# Side-chain replacements in a minibinder against TsaE

The target is the tRNA threonylcarbamoyladenosine biosynthesis protein TsaE from Desulfovibrio.

Target sequence: MASIILYSLEDTARFAEMLVKAVTADAKIRTLLLHGDLGSGKTTLTRFMALSLPGGSEAEVASPSFTLCNHYATVPPVLHCDLYHCAGSLPEELFEALDNPKVLNIIEWSELLPEQDRPEEYLDITLKACEEGRSLTIHAHGSRAEALLRHLRGQWPMRKA

Starting binder sequence: NNFPPLSEEEVQRAIEEGRAGIERNVHLLEAAEDEDSLFQVHKALLAEIREYYAARLNPRDFEIVYTELRRILRGVYREIRRR

Here is the predicted structure of the unmutated complex.
Amino acid sequence: MASIILYSLEDTARFAEMLVKAVTADAKIRTLLLHGDLGSGKTTLTRFMALSLPGGSEAEVASPSFTLCNHYATVPPVLHCDLYHCAGSLPEELFEALDNPKVLNIIEWSELLPEQDRPEEYLDITLKACEEGRSLTIHAHGSRAEALLRHLRGQWPMRKA
Amino acid sequence: NNFPPLSEEEVQRAIEEGRAGIERNVHLLEAAEDEDSLFQVHKALLAEIREYYAARLNPRDFEIVYTELRRILRGVYREIRRR
Repeated sequence: MASIILYSLEDTARFAEMLVKAVTADAKIRTLLLHGDLGSGKTTLTRFMALSLPGGSEAEVASPSFTLCNHYATVPPVLHCDLYHCAGSLPEELFEALDNPKVLNIIEWSELLPEQDRPEEYLDITLKACEEGRSLTIHAHGSRAEALLRHLRGQWPMRKA
Repeated sequence: NNFPPLSEEEVQRAIEEGRAGIERNVHLLEAAEDEDSLFQVHKALLAEIREYYAARLNPRDFEIVYTELRRILRGVYREIRRR
């Protein structure tokens, strides 16, 4: 587990860039599960991650609440899903992408994704508003994800408050 | 779909029949030569399961049966991918 505080939008952008570049360097980690209340910064974090990928300047990142899943033509391609409004079964497109090694999945409101449908390797990211900005907590699931999180701790000057 | 609801026992039988079908087709996954080919076989098998049961079950029973079979196939796929 790692915890940091993002004091500004610039901090969020810098963290997003570092995170997505580290994640995409490892072919075995292709899923980020995002948690947080409305307004906690999940879509903003996603926007900065997509902007940091090749092809990202052309991505029109928006909340996928009404479309359920948005596709961004980055490298790797991004599937961005928001499960908040799922009234019944989850989209088949999501289950396909969760098994696809070529797609980066960013899933908002992932509490609705049953644990048994989750991939073997993923990062669990929680965003909360706090008095200084945004609190961000990361849990790793799977041995490669754990190694990645250790690497991230060494790179981010997270605790400089 | 207009199909009448299945009993719990009929649902379990449908799942067991689907599991047997997955087992009969494991050799297709095992024959894949690389990770991308393996994923494409997995995707194709899942699509066949979905089409088969969507044509034969009402939406509620389909959801139950298909969800279980998706998870079973995914387990087989992951095991082979680890090799």

All structures and outcomes here are computed predictions, and none has been confirmed by experiment.

Round 1. For the binder carrying arginine 70 to tyrosine, predicted association with the target is disfavored relative to the starting design. Arg70, on binder helix 3, lies against the target's Phe95 and forms a salt bridge with its Asp117. Tyrosine could plausibly meet the ring but has no positive charge for the acid. The variant cannot be placed reliably on the target, so blaming the lost charge is an inference. The starting sequence remains the working design.

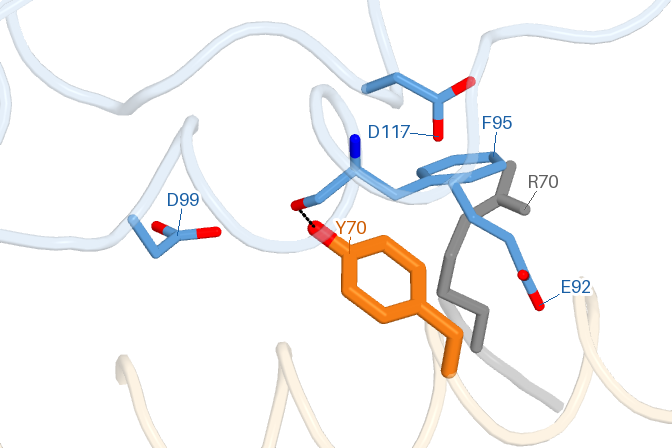
Arginine 70 to tyrosine, with the old side chain in gray, the new one in orange, and target residues Glu92, Phe95, Asp99 and Asp117 in blue. These views use one predicted model apiece and draw its polar contacts as dashes; the text counts only contacts that most of the models share.

Round 2. The binder is altered by changing arginine 71 to tyrosine, and its predicted grip tightens greatly. Arg71, on helix 3, touches target Gln116 and pairs with target Asp117. Tyr71 packs against these residues and target Phe95, and hydrogen-bonds to Asp117. The ring seems to cover more surface while its hydroxyl still satisfies the acid. Nearby, binder Arg70 trades Asp117 for the target's Glu92 and Leu90 backbone, and binder Leu46 reaches Phe95, although binder Lys43 loses its salt bridge to target Glu96. Tyr71 enters the working design.

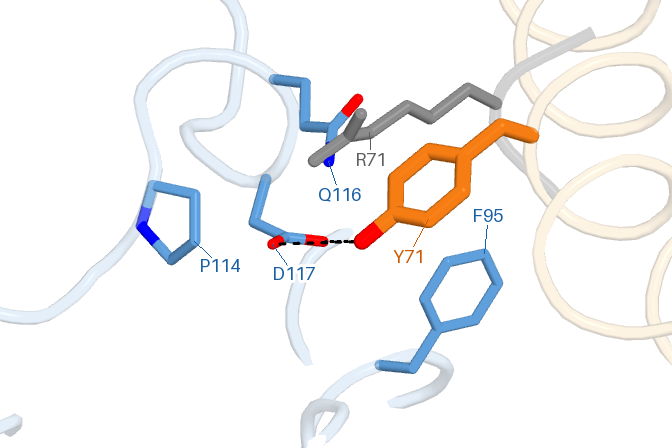
Arginine 71 to tyrosine, beside target Phe95, Pro114, Gln116 and Asp117.

Round 3. With leucine 46 to tyrosine and arginine 74 to phenylalanine, predicted affinity is severely compromised. Leu46 on helix 2 and Arg74 on helix 3 rest on target Phe95. Arg74 also forms salt bridges with target Asp99 and Asp117 and hydrogen-bonds to the target backbone at Phe95 and Gln116. Phenylalanine can make none of these polar links, and a tyrosine at 46 may crowd the site, but no dependable model of the complex emerges to test either idea. Neither replacement is kept.

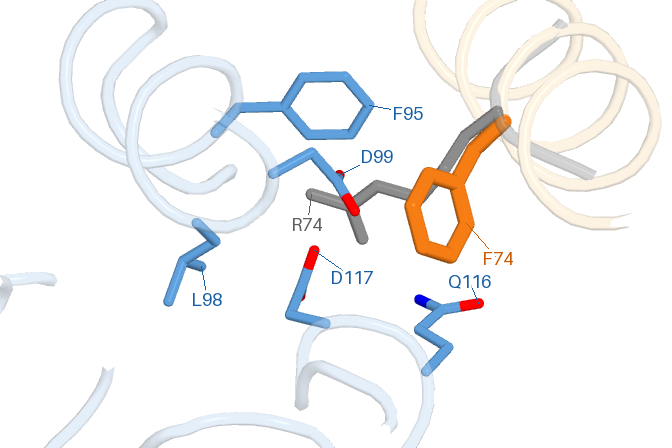
Arginine 74 to phenylalanine, overlaid on the working design's pose near target Phe95, Asp99, Gln116 and Asp117.

Round 4. If you change arginine 74 to lysine, predicted binding goes down. Lys74 still touches target Phe95 and pairs with target Asp99 and Asp117, but the hydrogen bonds to the target backbone disappear. Because this replacement preserves the charge, it suggests that charge alone is not enough: arginine's broad guanidinium group can donate hydrogen bonds across a wider span than lysine's amine. The working design keeps Arg74.

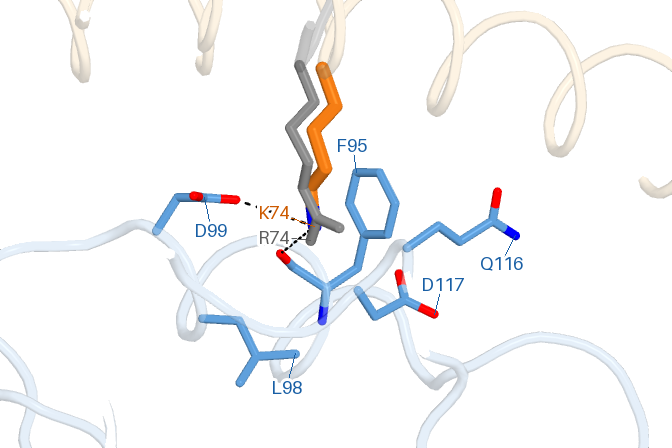
Arginine 74 to lysine, among target Phe95, Leu98, Asp99, Gln116 and Asp117.

Round 5. Once glutamate 35 is changed to threonine, tyrosine 66 to asparagine, arginine 74 to glutamate and arginine 78 to phenylalanine, the modelled interaction is badly undermined. In the working design, Glu35 touches target Pro101, Tyr66 hydrogen-bonds to target Glu92, and Arg78 engages the target's Asp99 and Arg118 backbone. The variant has no trustworthy bound arrangement. A glutamate at 74 would probably repel target Asp99 and Asp117, though its effect cannot be separated from the others. The whole set is dropped.

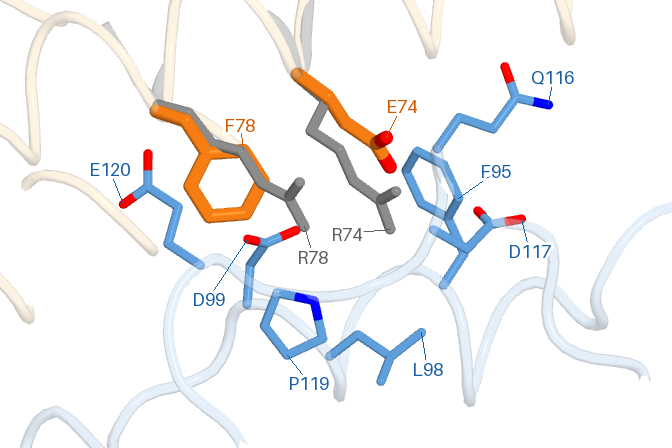
Arginine 74 to glutamate and arginine 78 to phenylalanine, overlaid on the working design's pose near target Phe95, Asp99, Asp117 and Glu120.

Round 6. The thing to know about combining glutamate 35 to lysine, aspartate 36 to glutamine, phenylalanine 39 to tyrosine and tyrosine 66 to phenylalanine is that it greatly weakens the predicted interaction. On helix 2, Gln36 still touches target Lys102, and Tyr39 stays on target Asp99, Asn100 and Pro101 but no longer meets Glu96. Lys35 brings a positive charge close to target Lys28. On helix 3, Phe66 lacks the hydroxyl that bonded to target Glu92, and binder Arg70 also loses its salt bridge there. Repulsion and a poorly partnered Glu92 may each contribute. None of these replacements is retained.

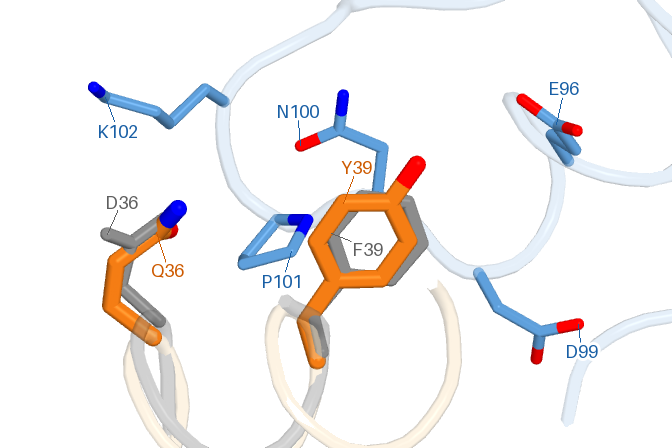
Phenylalanine 39 to tyrosine and aspartate 36 to glutamine, with target Glu96, Asp99, Asn100, Pro101 and Lys102.

Round 7. For the binder carrying histidine 42 to tyrosine and lysine 43 to arginine, predicted association is favored over the working design. Both sit on helix 2. His42 has no lasting contact, and Tyr42 only grazes target Phe95 and Asp99. Lys43 merely rests against target Glu96, whereas Arg43 forms a salt bridge with it, perhaps through its longer reach. That bridge is a plausible source of the gain, but neither replacement is tested alone. Both are carried forward.

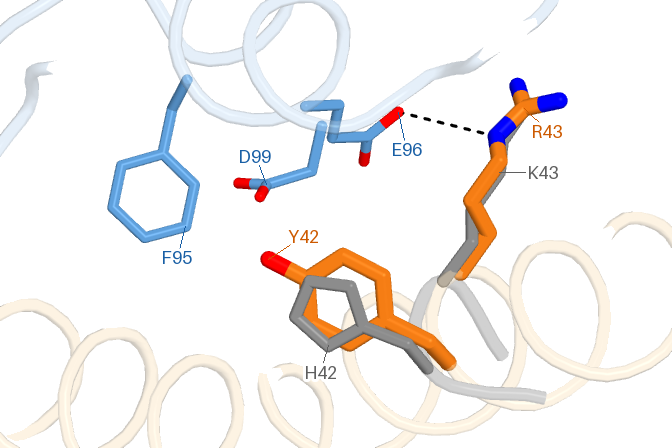
Lysine 43 to arginine and histidine 42 to tyrosine, facing target Phe95, Glu96 and Asp99.

Round 8. The binder is altered by aspartate 36 to glutamate, glutamate 68 to arginine, leucine 73 to valine and tyrosine 77 to phenylalanine. Its grip is predicted to tighten. Glu36 keeps the salt bridge to target Lys102, while helix 3 positions 68 and 73 make no stable target contact before or after. Phe77 stays against target Asp99 but gives up a hydrogen bond to its backbone. These local contacts do not explain the gain. The effect may be indirect, since binder Arg74 recovers links to the target's Asp99 and Phe95 backbone, and binder Arg78 to its Arg118 backbone. All four replacements join the working design.

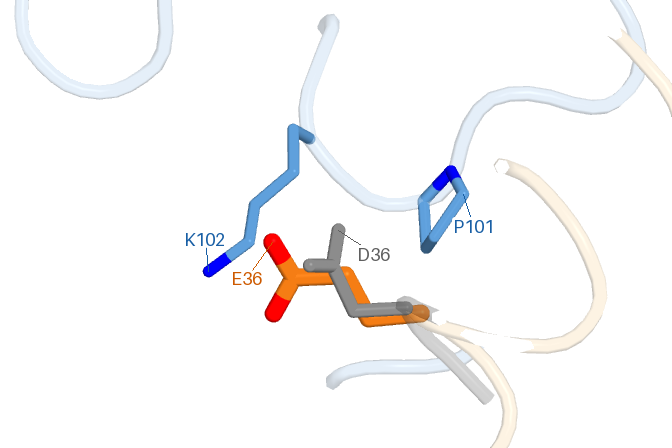
Aspartate 36 to glutamate, next to target Pro101 and Lys102.

Round 9. With phenylalanine 39 to isoleucine, expected affinity is compromised. The ring of binder Phe39 spans target Glu96, Asp99, Asn100 and Pro101, whereas Ile39 reaches only Asn100 and Pro101. Binder Arg74 and Arg78 also lose the links they had just recovered. A smaller, branched side chain apparently cannot cover this stretch, even though it is hydrophobic too. Phe39 stays.

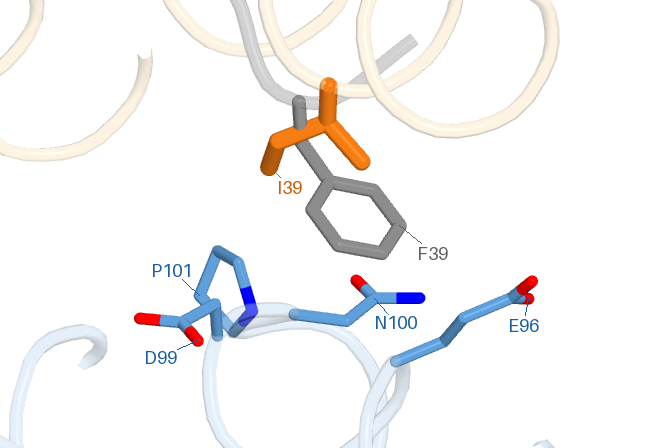
Phenylalanine 39 to isoleucine, with target Glu96, Asp99, Asn100 and Pro101.

Round 10. If you change tyrosine 71 to arginine and arginine 74 to serine, computed binding falls sharply. Arg71 engages target Gln116 and Asp117 but misses target Phe95. The short Ser74 hydrogen-bonds to target Asp99, without arginine's salt bridges or backbone bonds. New contacts elsewhere, including one from binder Tyr42 to Asp99, evidently do not compensate. Rounds 2 and 4 suggest that each replacement carries a cost, and the working design is unchanged.

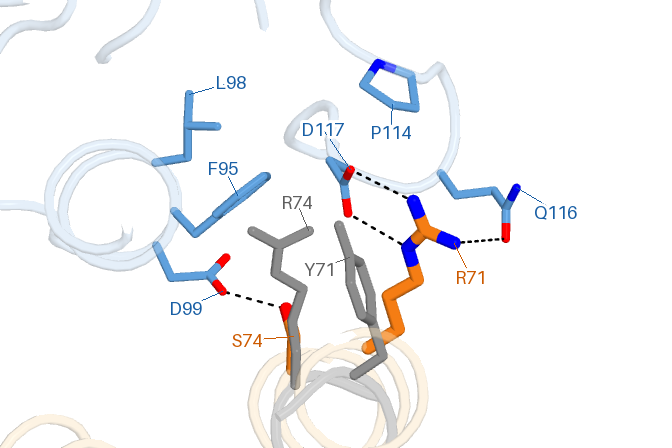
Tyrosine 71 to arginine and arginine 74 to serine, near target Phe95, Asp99, Gln116 and Asp117.

Round 11. Once tyrosine 66 is changed to lysine, the predicted interaction is preserved at about the level of the working design. Tyr66 packs against target Glu92 and hydrogen-bonds to it, while Lys66 keeps the packing and substitutes a salt bridge. The position seems to accept either way of partnering the carboxylate. With no clear gain, Tyr66 remains.

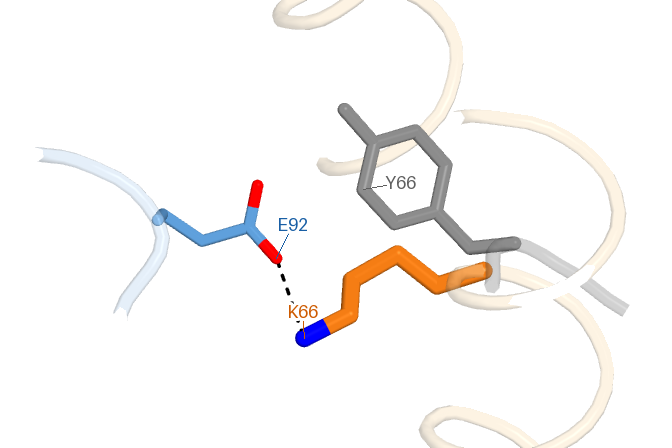
Tyrosine 66 to lysine, beside target Glu92.

Round 12. The thing to know about glutamate 35 to aspartate with valine 73 to alanine is that the pair leaves the predicted interaction about the same. The shorter Asp35 loses touch with target Pro101 but keeps the salt bridge to target Lys28, which suggests that charge matters more than length here. Ala73, like Val73, makes no sustained target contact. Binder Arg74 loses its links to the target's Asp99 and Phe95 backbone without evident cost, a caution against reading too much into any one modelled contact. The pair is not adopted.

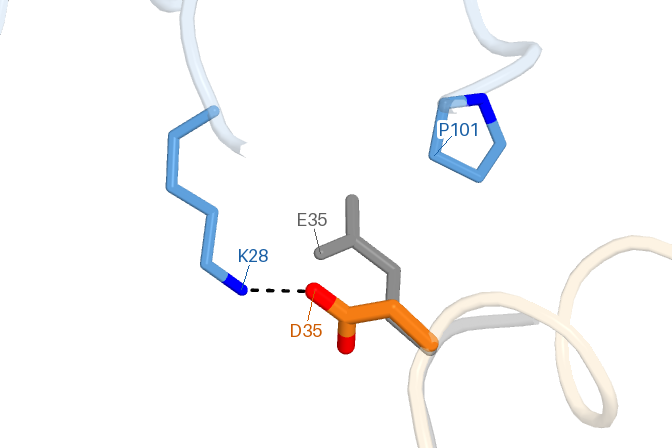
Glutamate 35 to aspartate, with target Lys28 and Pro101.

Round 13. With arginine 50 to leucine and arginine 78 to glutamate, computed affinity is heavily compromised. Arg50, on helix 2, forms salt bridges with target Glu92 and Glu96. Arg78, on helix 3, pairs with target Asp99 and bonds to the target backbone at Gln116 and Arg118. Leucine removes a positive charge and glutamate reverses another, which probably suits this acidic surface poorly. The variant's placement is too uncertain to show new contacts, and both arginines stay.

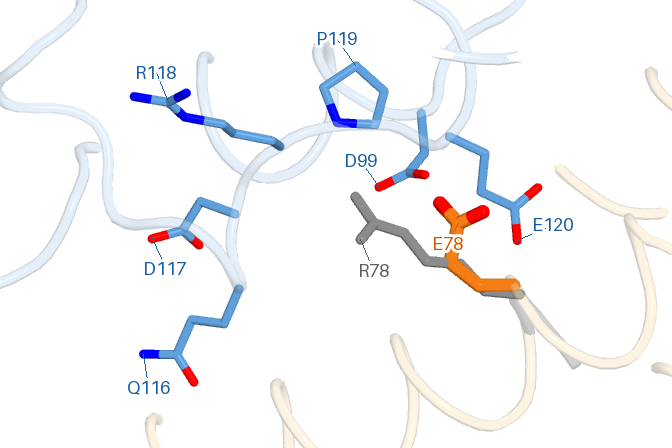
Arginine 78 to glutamate, overlaid on the working design's pose near target Asp99, Gln116, Arg118 and Glu120.

Round 14. For the binder carrying arginine 74 to serine and phenylalanine 77 to tyrosine, predicted association is strongly disfavored relative to the working design. Ser74 touches target Phe95 and hydrogen-bonds to target Asp99, but arginine's salt bridges and backbone bonds are gone. Tyr77 keeps the packing on Asp99 and restores a bond to its backbone. Since earlier working designs carry Tyr77, the serine is the likelier cause, though this round does not isolate it. Neither is kept.

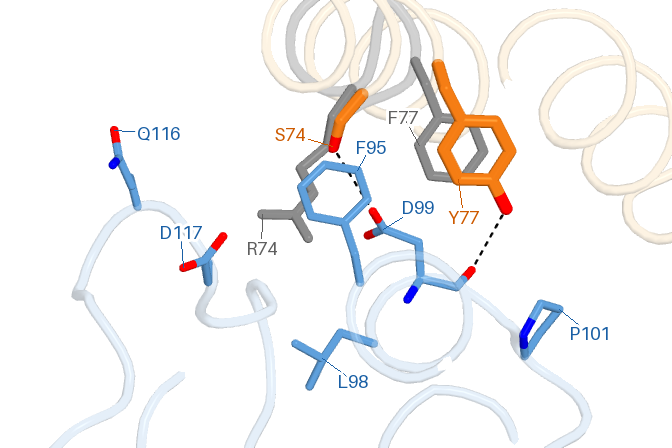
Arginine 74 to serine and phenylalanine 77 to tyrosine, among target Phe95, Asp99, Pro101, Gln116 and Asp117.

Round 15. The binder is altered by glutamate 35 to aspartate and arginine 74 to isoleucine. Its predicted grip loosens greatly, and no reliable complex is obtained. Asp35 is tolerated in round 12, where it retains the pairing of Glu35 with target Lys28, so suspicion falls on Ile74. A nonpolar side chain there offers nothing to target Asp99, Asp117 or the nearby backbone carbonyls. Both replacements are discarded.

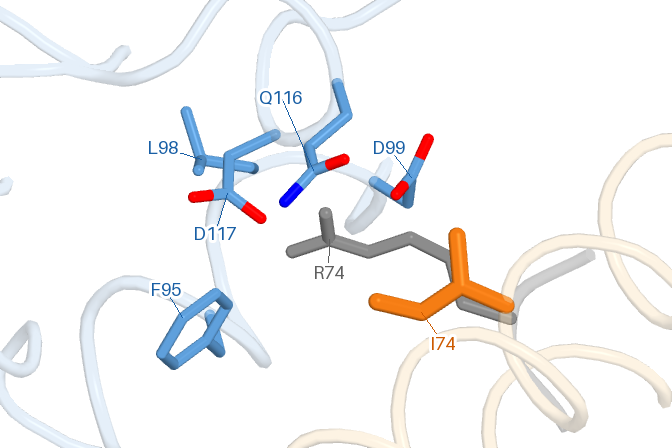
Arginine 74 to isoleucine, overlaid on the working design's pose near target Phe95, Asp99, Gln116 and Asp117.

The best design overall is the one from round 8, which has a confidently modelled interface and is predicted to bind far better than the start. It carries Tyr71 from round 2, Tyr42 and Arg43 from round 7, and Glu36, Arg68, Val73 and Phe77 from round 8.

Final binder sequence: NNFPPLSEEEVQRAIEEGRAGIERNVHLLEAAEDEESLFQVYRALLAEIREYYAARLNPRDFEIVYTRLRYIVRGVFREIRRR

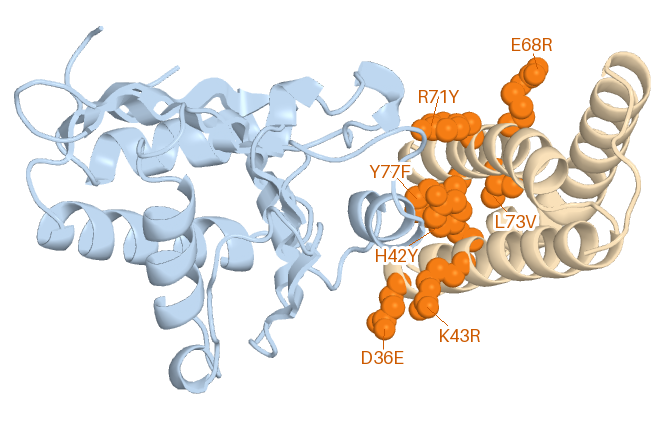
The final complex, with the target in pale blue, the binder in pale orange, and side chains that differ from the start as orange spheres.

Against this largely acidic site, the predictions favor positive side chains on binder helices 2 and 3, combined with well-placed aromatic rings. The clearest preferences are tyrosine at 71, to cover target Phe95 while bonding to Asp117; arginine at 74, to reach the target's Asp99, Asp117 and backbone; and phenylalanine over isoleucine at 39, to span the target from Glu96 to Pro101.

With less direct support, they favor arginines at binder positions 43, 50, 70 and 78 facing target Glu92, Glu96 and Asp99, and acidic residues at 35 and 36 facing target Lys28 and Lys102. Binder position 66 accepts tyrosine or lysine as a partner for target Glu92. Binder Arg81 and Arg82 pair with target Glu120 but are never varied. The predictions disfavor every variant that replaces binder Arg74, even with lysine, as well as the combinations that remove partners from the target's acids or bring like charges together.